User: The target is a sulfotransferase from Maricaulis, possibly just one domain of it.

Target sequence: MQNFDPNKSLIFIHVPKSGGRSVAEVAKAWFPGQFRPHYYNEQAAQMPPRHDLRALEAAGTPPVIYGHFNKLRGFGVEQYYPDVDQFMTVLRDPLELMISNYFYVRKVAAGWQDQSRVPRGDLKDSIARDPVNMLNHFPRDVTLENYKDIIETYFVEVGLTEFLPESLRRMAEKTGKSFDPNSLEHRNATERDETVPDDIRDVFREAHPLEYAVYDYVRQRYESAER

Starting binder: MSYFERRARGMTYRQVLQAFSMSLSELLDRIEEAGKVDEDADRRLDALLDEYAERARKVSSISDFVPVLGELLVAIYNEFVAR

Predicted starting complex, target first:
């Protein structure tokens, strides 16, 4: 992955449900006065604010833009900042991202059963069909042919929710910041979800080959003995 | 009219649910980031979802279902994200 340039703008992509509170607090502490949220305002029906990155860089205060960069909702990286070339993010197991939202959606959808009867317990069908809210946040369109090049070209570091202390330690090293891993251990009480059967995991993985190509490529860097 | 209603115009039922799921995941993430995850918040979110599930049960068309979903997204934002 690339080296960090402190004179350039950084986009820190926050994949929804990927440890955001802990990561946001650390990013604010690392980049005081540079941190700029990038979130949709549902109440005002307002897109994330646009920042003049060239002006901020020229002033010696390159921003760190942190938030959701969802191109499917109109506020992705290329839609806002096509010229930024320096990124960080934290990913999560694609199945865990899908499950984190599924039951809430089903609860509301069950009220409208007359035209879309969905049997209880058809989790496999819903999982196989629904998009994962992860790769639509990436700096560029991801394919099975280019995902390694995109990761190595655009990212300073890519973390994983499943390895969050080590992820933040690597980001701190890359950016010349400090990180105390003990600050996280008291706040991450419920990271595991063990209610999902293994056969559902296999079905989901087979249905989402691109998401798992990306996730597995990053994960092997945390499980590798060749540090 | 909510932003969700404008975006969802002309979508199929499956597309509407996918768009709703995407917006909802981002709202739920904002609640967690704001540090408002406790038993009271869980009960209030669950009650809000029950209310809108009841409203959804009273409509029979996609064009009537979309506003229910759009209003729910705004209600969640107002209750848990906006302060």
């Amino acid at each position: 992955m690339q080296n960090f340039d402190p004179n350039k703008s950084l986009i820190f992509i926050h994949v929804p449900k990927s440890g955001g509170r802990s990561v946001a607090e650390v990013a604010k502490a690392w980049f005081p006065g540079q941190f700029r949220p990038h979130y949709y305002n549902e109440q005002a029906a307002q897109m994330p604010p646009r920042h003049d990155l060239r002006a901020l860089e020229a002033a010696g205060t390159p921003p760190v833009i942190y938030g959701h960069f969802n191109k499917l909702r109109g506020f992705g990286v290329e839609q806002y900042y096509p010229d930024v070339d320096q990124f960080m993010t934290v990913l999560r197991d694609p199945l865990e991202l899908m499950i984190s939202n599924y039951f809430y959606v089903r609860k509301v959808a069950a009220g409208w059963q007359d035209q879309s009867r969905v049997p209880r317990g058809d989790l496999k069908d819903s999982i196989a069909r629904d998009p994962v809210n992860m790769l639509n946040h990436f700096p560029r369109d991801v394919t099975l042919e280019n995902y390694k090049d995109i990761i190595e070209t655009y990212f300073v570091e890519v973390g994983l929710t499943e390895f969050l202390p080590e992820s933040l330690r690597r980001m701190a090293e890359k950016t010349g910041k400090s990180f105390d891993p003990n600050s996280l251990e008291h706040r991450n009480a419920t990271e595991r979800d063990e209610t999902v059967p293994d056969d559902i995991r296999d079905v989901f993985r087979e249905a989402h080959p691109l998401e798992y190509a990306v996730y597995d490529y990053v994960r092997q860097r945390y499980e590798s003995a060749e540090r | 009219m909510s932003y969700f209603e404008r975006r969802a115009r002309g979508m199929t039922y499956r597309q509407v649910l996918q768009a709703f799921s995407m917006s909802l995941s981002e709202l739920l993430d904002r609640i967690e980031e704001a540090g408002k995850v406790d038993e009271d918040a869980d009960r209030r979110l669950d009650a809000l979802l029950d209310e809108y599930a009841e409203r959804a049960r009273k409509v029979s068309s996609i064009s009537d279902f979309v506003p229910v979903l759009g209003e729910l997204l705004v209600a969640i934002y107002n209750e848990f994200v906006a302060r």

Advisor: All structures and binding effects here come from a prediction model, so they are presumably sensible guesses, not measurements.

User: The first step is Y13G/S25A/I62V/R83Q. Binder Y13 (helix 2) and I62 (helix 4) rest on target W112, S25 hydrogen-bonds to target N101 and N133, and R83 has no steady partner. What happens?

Advisor: The step is predicted to be beneficial and becomes the reference. A25 keeps the backbone bond to target N101 and V62 still meets W112, while G13 hardly reaches it. Binder F20 gains target V108. Smaller side chains may let helix 2 settle closer, though no swap is isolated.

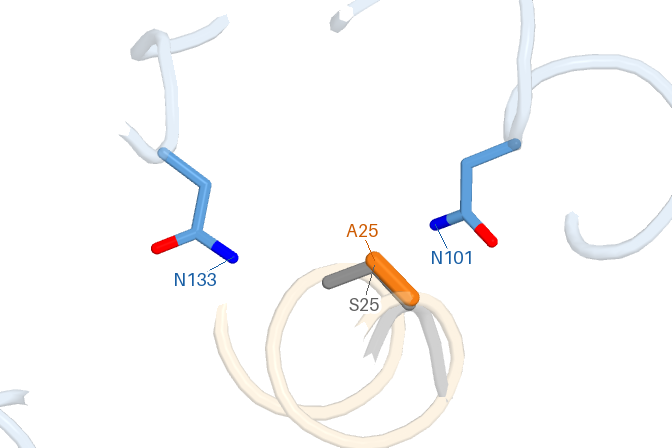
S25A beside target N101 and N133, with the old side chain gray, the new one orange and target residues blue. Each close-up shows one of several predicted models, with close polar atoms joined by dashes; the description keeps to bonds found in a majority of the models.

User: Next is Y3P/S23A/E71D/N78A. Y3, in helix 1, touches target Y40, M47 and R73. S23 hydrogen-bonds to target R73, N78 to Q43, and E71 has no partner.

Advisor: This is predicted to be neutral, so the reference stays. P3 meets target A45 instead, and both alanines give up their hydrogen bonds, which therefore seem dispensable.

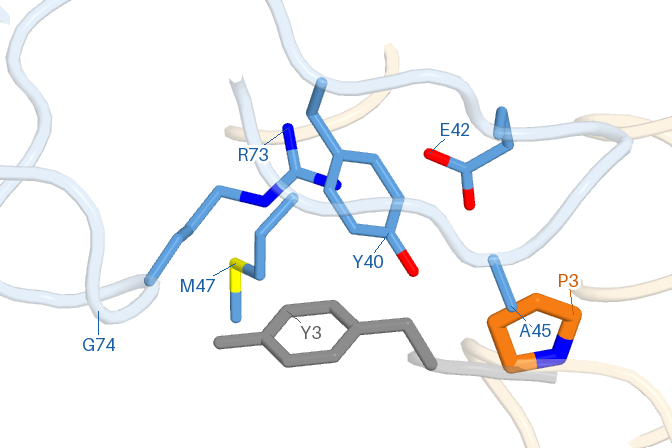
Y3P near target Y40, A45, M47 and R73.

User: What about Y3R/L49R/R57A/Y77W? Besides Y3, it changes helix 3, where L49 lies against target Y104, K107 and V108 and R57 against G111. Y77 hydrogen-bonds to target N41.

Advisor: It comes out far behind in the prediction, with no reliable placement. One suspect is R49, which would put a positive charge on a hydrophobic patch beside target K107.

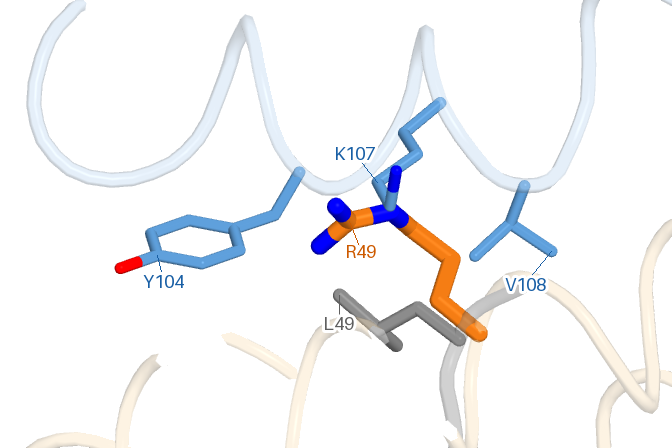
L49R overlaid on the earlier pose, by target Y104, K107 and V108.

User: And R7Y/R14Q/R30M/Y77T? R7 sits by target L72 and R73, R14 forms a salt bridge with D130, R30 leans on Y39 and H68, and Y77 covers N41 through Q43.

Advisor: The prediction is about level, and the reference stands. The salt bridge and the bond to target N41 disappear, but M30 keeps Y39 and T77 keeps E42 and Q43. Removing arginines from a positive neighborhood may offset the losses.

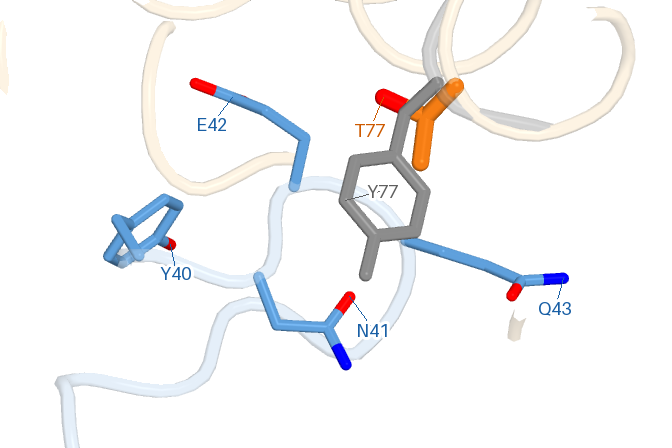
Y77T beside target N41, E42 and Q43.

User: Then M22S/E33D/S60Y/F65M. In helix 2, M22 touches target N70 and L72, and E33 hydrogen-bonds to Y39. Loop residue S60 grazes target W112, while F65 presses on A109 and W112.

Advisor: These swaps are predicted to be strongly deleterious, and the binder finds no dependable pose. Aspartate may be too short to reach target Y39, and methionine lacks a flat ring to set against W112.

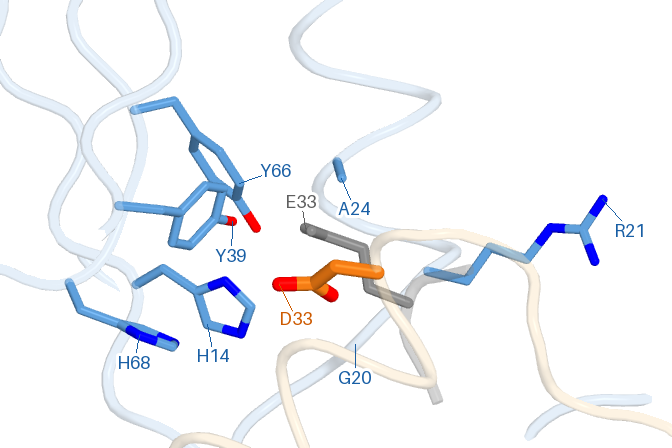
E33D overlaid on the earlier pose, near target A24, Y39 and H68.

User: How does Y3W/R30V/L72M/V74E fare? Y3 and R30 both touch the target around Y39 and Y40. In helix 4, binder L72 contacts target V108 and V74 skims E42.

Advisor: It falls behind in the prediction. W3 adds a backbone bond to target Y40 and M72 keeps V108, but V30 loses H68. Valine is a poor helix former and E74 brings like charge near target E42, so either could contribute.

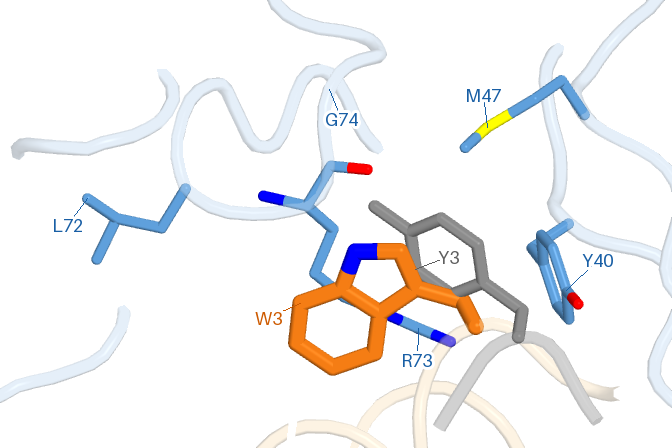
Y3W near target Y40, M47 and R73.

User: Consider L24V/E33R/S61W/A82I. L24 rests on target Y104, and E33 on A24 and Y39. Loop residues S61 and A82 only brush target W112 and Q43.

Advisor: The predicted effect is severely deleterious, with no trustworthy pose. R33 reverses a charge near the target's basic K17 and R21, which could be repulsive. Since E33D also appears in a losing step, both length and charge may matter.

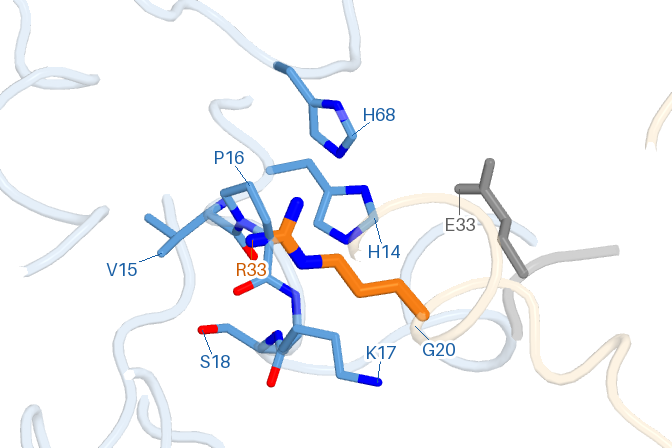
E33R overlaid on the earlier pose, near target H14, K17 and H68.

User: Now F20H/D29G/R30Q/F65L. F20 lies on target V105 and V108. D29 hydrogen-bonds to target H14, H68 and the K17 backbone. R30 touches target Y39 and H68, and F65 touches A109 and W112.

Advisor: The prediction puts this far behind and cannot place it with confidence. Glycine would erase the D29 side-chain network and loosen the helix, while histidine is a polar match for the target's valines.

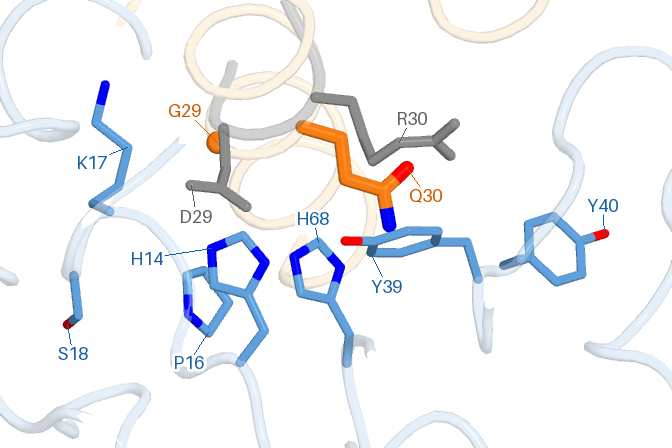
D29G and R30Q overlaid on the earlier pose, by target H14, K17, Y39 and H68.

User: What of L28I/D46N/L49M/F65I? L28 and L49 share target Y104, with L49 also on K107 and V108. D46 grazes K107, and F65 spans A109 and W112.

Advisor: The step is predicted to be deleterious. I28 keeps target Y104, but M49 lets go of K107 and I65 of A109. Hydrophobicity is preserved, so this surface probably selects for shape too.

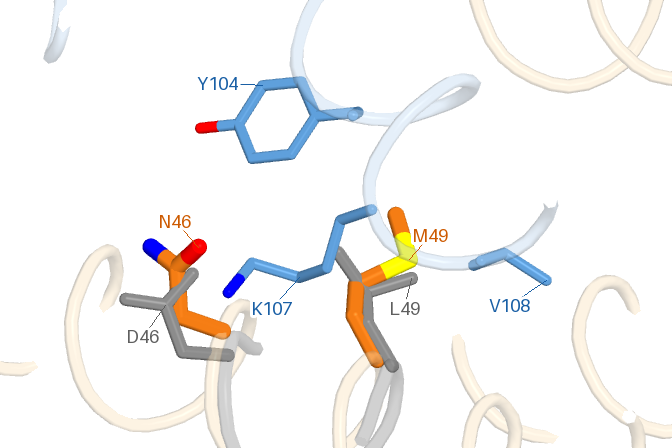
L49M and D46N beside target Y104, K107 and V108.

User: Next comes Y3G/Q18N/M22Q/R55K. Y3 touches target Y40, M47 and R73, Q18 touches P131, and M22 touches N70 and L72. R55, in helix 3, has no steady contact.

Advisor: This comes out ahead in the prediction and is the new reference. N18 keeps target P131, Q22 keeps L72, and G3 nearly leaves the interface. Binder L73 and V74 now pack against target E42. Shedding the tyrosine might let helix 4 approach, but the credit cannot be divided.

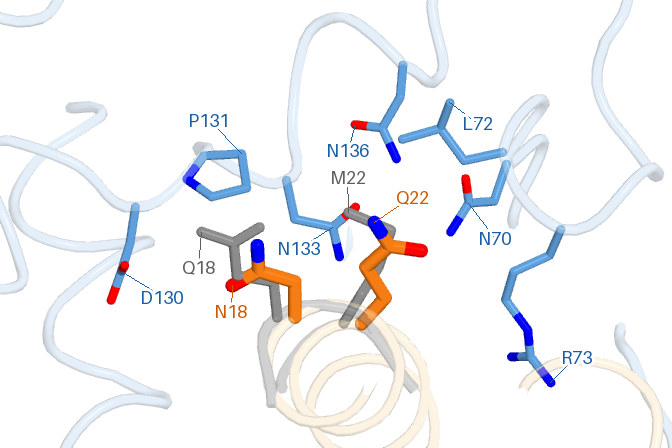
M22Q and Q18N near target N70, L72 and P131.

User: And F4S/F20Y/D50P/F65L? F4 skims target E42, and D50 forms a salt bridge with K107. F20 covers target V105 and V108, and F65 covers A109 and W112.

Advisor: A heavily deleterious effect is predicted, and the pose is uncertain. Proline would remove the salt bridge and probably kink helix 3. Both interface phenylalanines change as well, so there are several plausible causes.

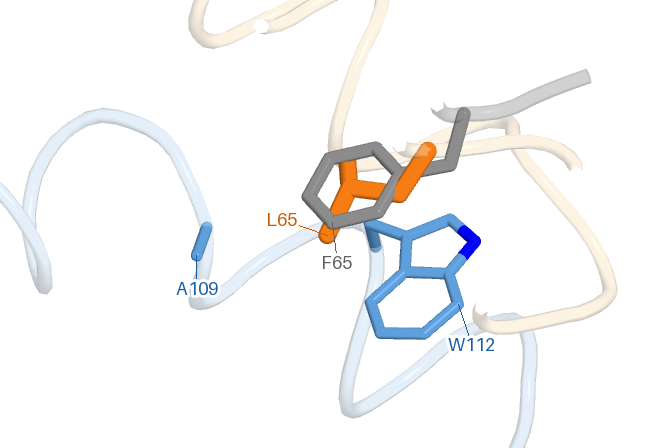
F65L overlaid on the earlier pose, by target A109 and W112.

User: What about L24V/D29E/S61A/L73V? L24 sits on target Y104 and V105, and D29 bonds to H14, K17 and H68. S61 brushes target W112, and L73 contacts E42.

Advisor: It comes out behind in the prediction. E29 retains target H14 and K17 and reaches the G20 backbone, but loses H68. V24 loses V105. Charge alone seems insufficient at position 29, where aspartate's length may suit both histidines.

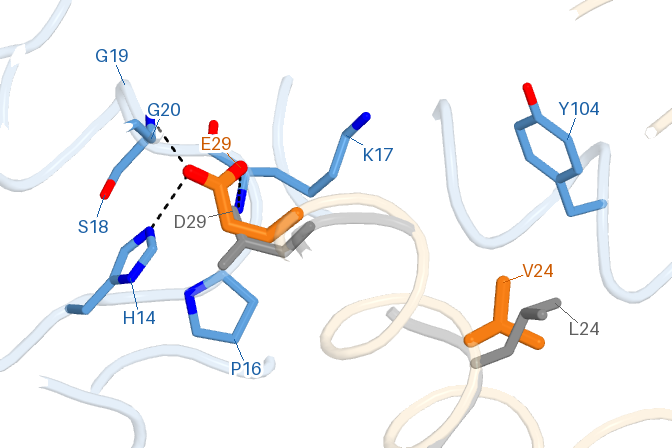
D29E and L24V near target H14, K17, G20 and Y104.

User: Then F20W/L28K/D29T/G35R. F20 and L28 cover target V105, V108 and Y104, D29 engages H14, K17 and H68, and loop residue G35 grazes R21.

Advisor: This is predicted to be strongly deleterious, with no settled pose. It removes an acid and adds positive charges near target K17 and R21, likely a poor match. Tryptophan may also be too large at position 20.

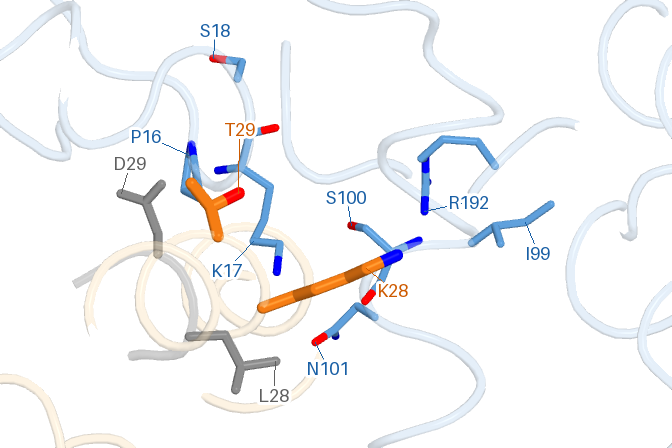
D29T and L28K overlaid on the earlier pose, near target P16, K17 and N101.

User: How about L17F/V59L/L73V/Y77R? L17 touches target Q113 and V59 skims W112 and Q115. L73 meets target E42, while Y77 bonds to N41 and lies along E42 and Q43.

Advisor: The prediction leaves it far behind. F17 moves onto target A109 and W112 as binder F65 loses A109, suggesting crowding. R77 loses target N41 and forms no salt bridge with E42. That lost bond is an unlikely sole cause, since Y77T sheds it in a neutral step.

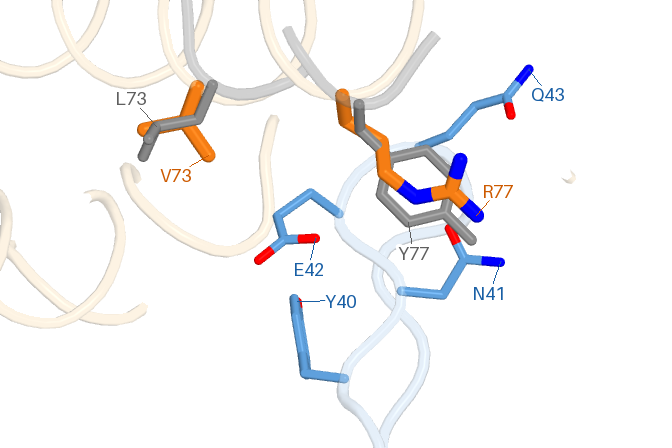
Y77R and L73V beside target N41, E42 and Q43.

User: Next is Q22Y/E32V/S61I/L73K. Q22 contacts target L72, E32 forms a salt bridge with K17, S61 brushes W112, and L73 rests on E42.

Advisor: The swaps are predicted to be very deleterious, leaving no credible pose. V32 cannot pair with target K17, and tyrosine may overfill a spot that accepts methionine or glutamine.

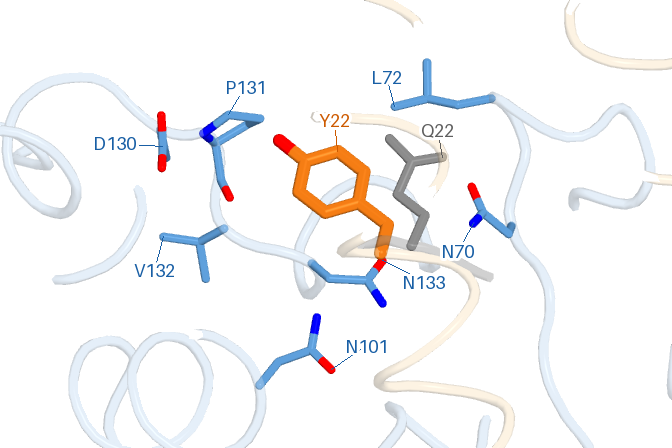
Q22Y overlaid on the earlier pose, near target N70, L72 and N133.

User: And R6I/L28F/R30D/S60D? R6 grazes target A45, L28 lies on Y104, R30 leans on Y39 and H68, and S60 skims W112, Q115 and S116.

Advisor: This lands behind in the prediction. D30 hardly reaches its target neighbors. F28 keeps target Y104, but binder L24 loses it, so the larger ring may displace nearby packing.

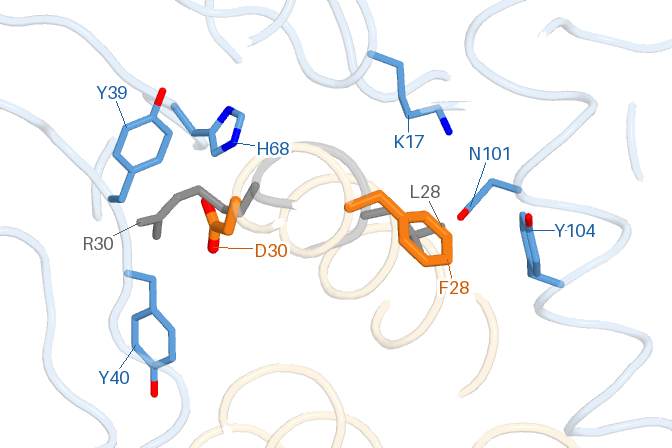
L28F and R30D near target Y39, H68 and Y104.

User: What does R7L/R14H/E26M/L45A do? R7 and R14 lie against target R73 and R129. E26 hydrogen-bonds to target N70 and forms a salt bridge with R73. L45 grazes target Y104.

Advisor: It is predicted to be strongly deleterious, although like-charge pairings vanish and H14 of the binder bonds to target D130. M26 packs among target P16, H68, R73 and F75 without glutamate's polar bonds. Losing those is the likeliest cost.

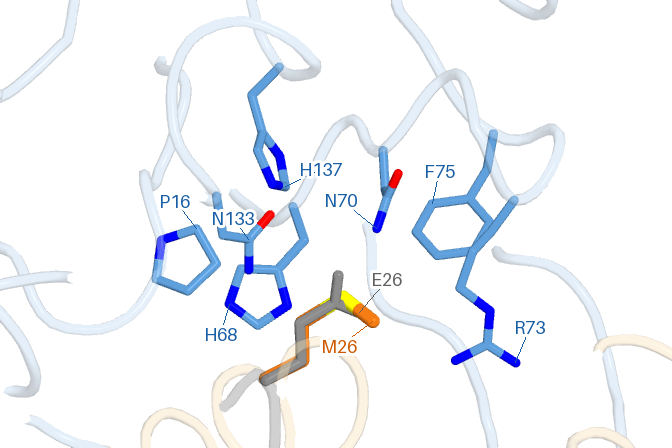
E26M among target P16, H68, N70, R73 and F75.

User: Now R14Y/L24A/R30Y/S61Q. R14 touches target R129, L24 covers Y104 and V105, R30 meets Y39 and H68, and S61 brushes W112.

Advisor: The step comes out behind in the prediction. Y14 gains target V118 and a bond to the P119 backbone, but Y30 loses H68, A24 of the binder has no steady contact, and F20 loses V108. Weaker hydrophobic packing probably outweighs the gains.

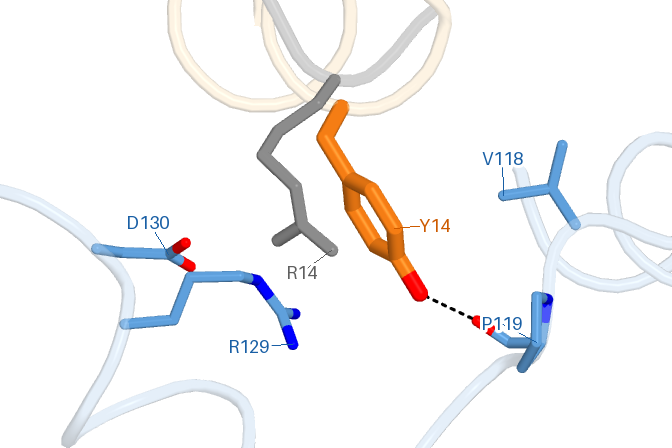
R14Y near target V118, P119, R129 and D130.

User: Which design is best overall, and what does this target want?

Advisor: The best predicted design carries Y13G/S25A/I62V/R83Q and Y3G/Q18N/M22Q/R55K.

Final binder: MSGFERRARGMTGRQVLNAFSQSLAELLDRIEEAGKVDEDADRRLDALLDEYAEKARKVSSVSDFVPVLGELLVAIYNEFVAQ

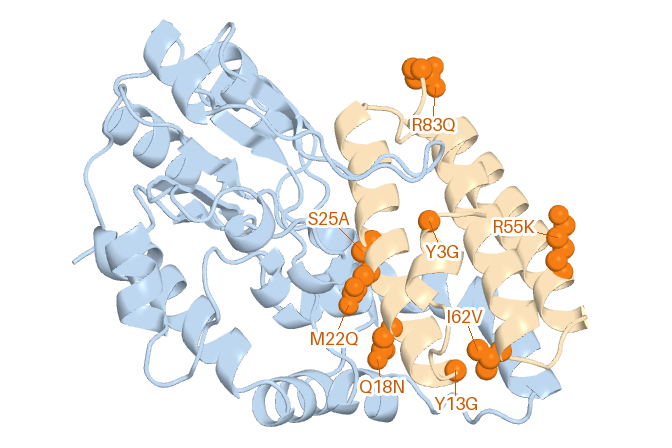
The final complex, with the target pale blue, the binder pale orange and changed side chains as orange spheres.

Because swaps always come in groups, single-position preferences are inferences. The predictions favor an acidic stretch on binder helix 2: E26 for target N70 and R73, the short D29 for H14, K17 and H68, E32 for K17, and E33 for Y39.

They also favor closely fitted hydrophobic side chains along the target helix from Y104 to W112. That means phenylalanine at binder positions 20 and 65 and leucine at 24, 28 and 49, with D50 pairing with target K107 alongside.

Small residues suit binder positions 3, 13 and 25, a medium-length chain suits 22, and the hydrogen bonds from 23 and 78 look optional. The predictions argue against removing the helix 2 acids, adding positive charge near target K17 or K107, reshaping the central hydrophobic residues, and putting proline within helix 3.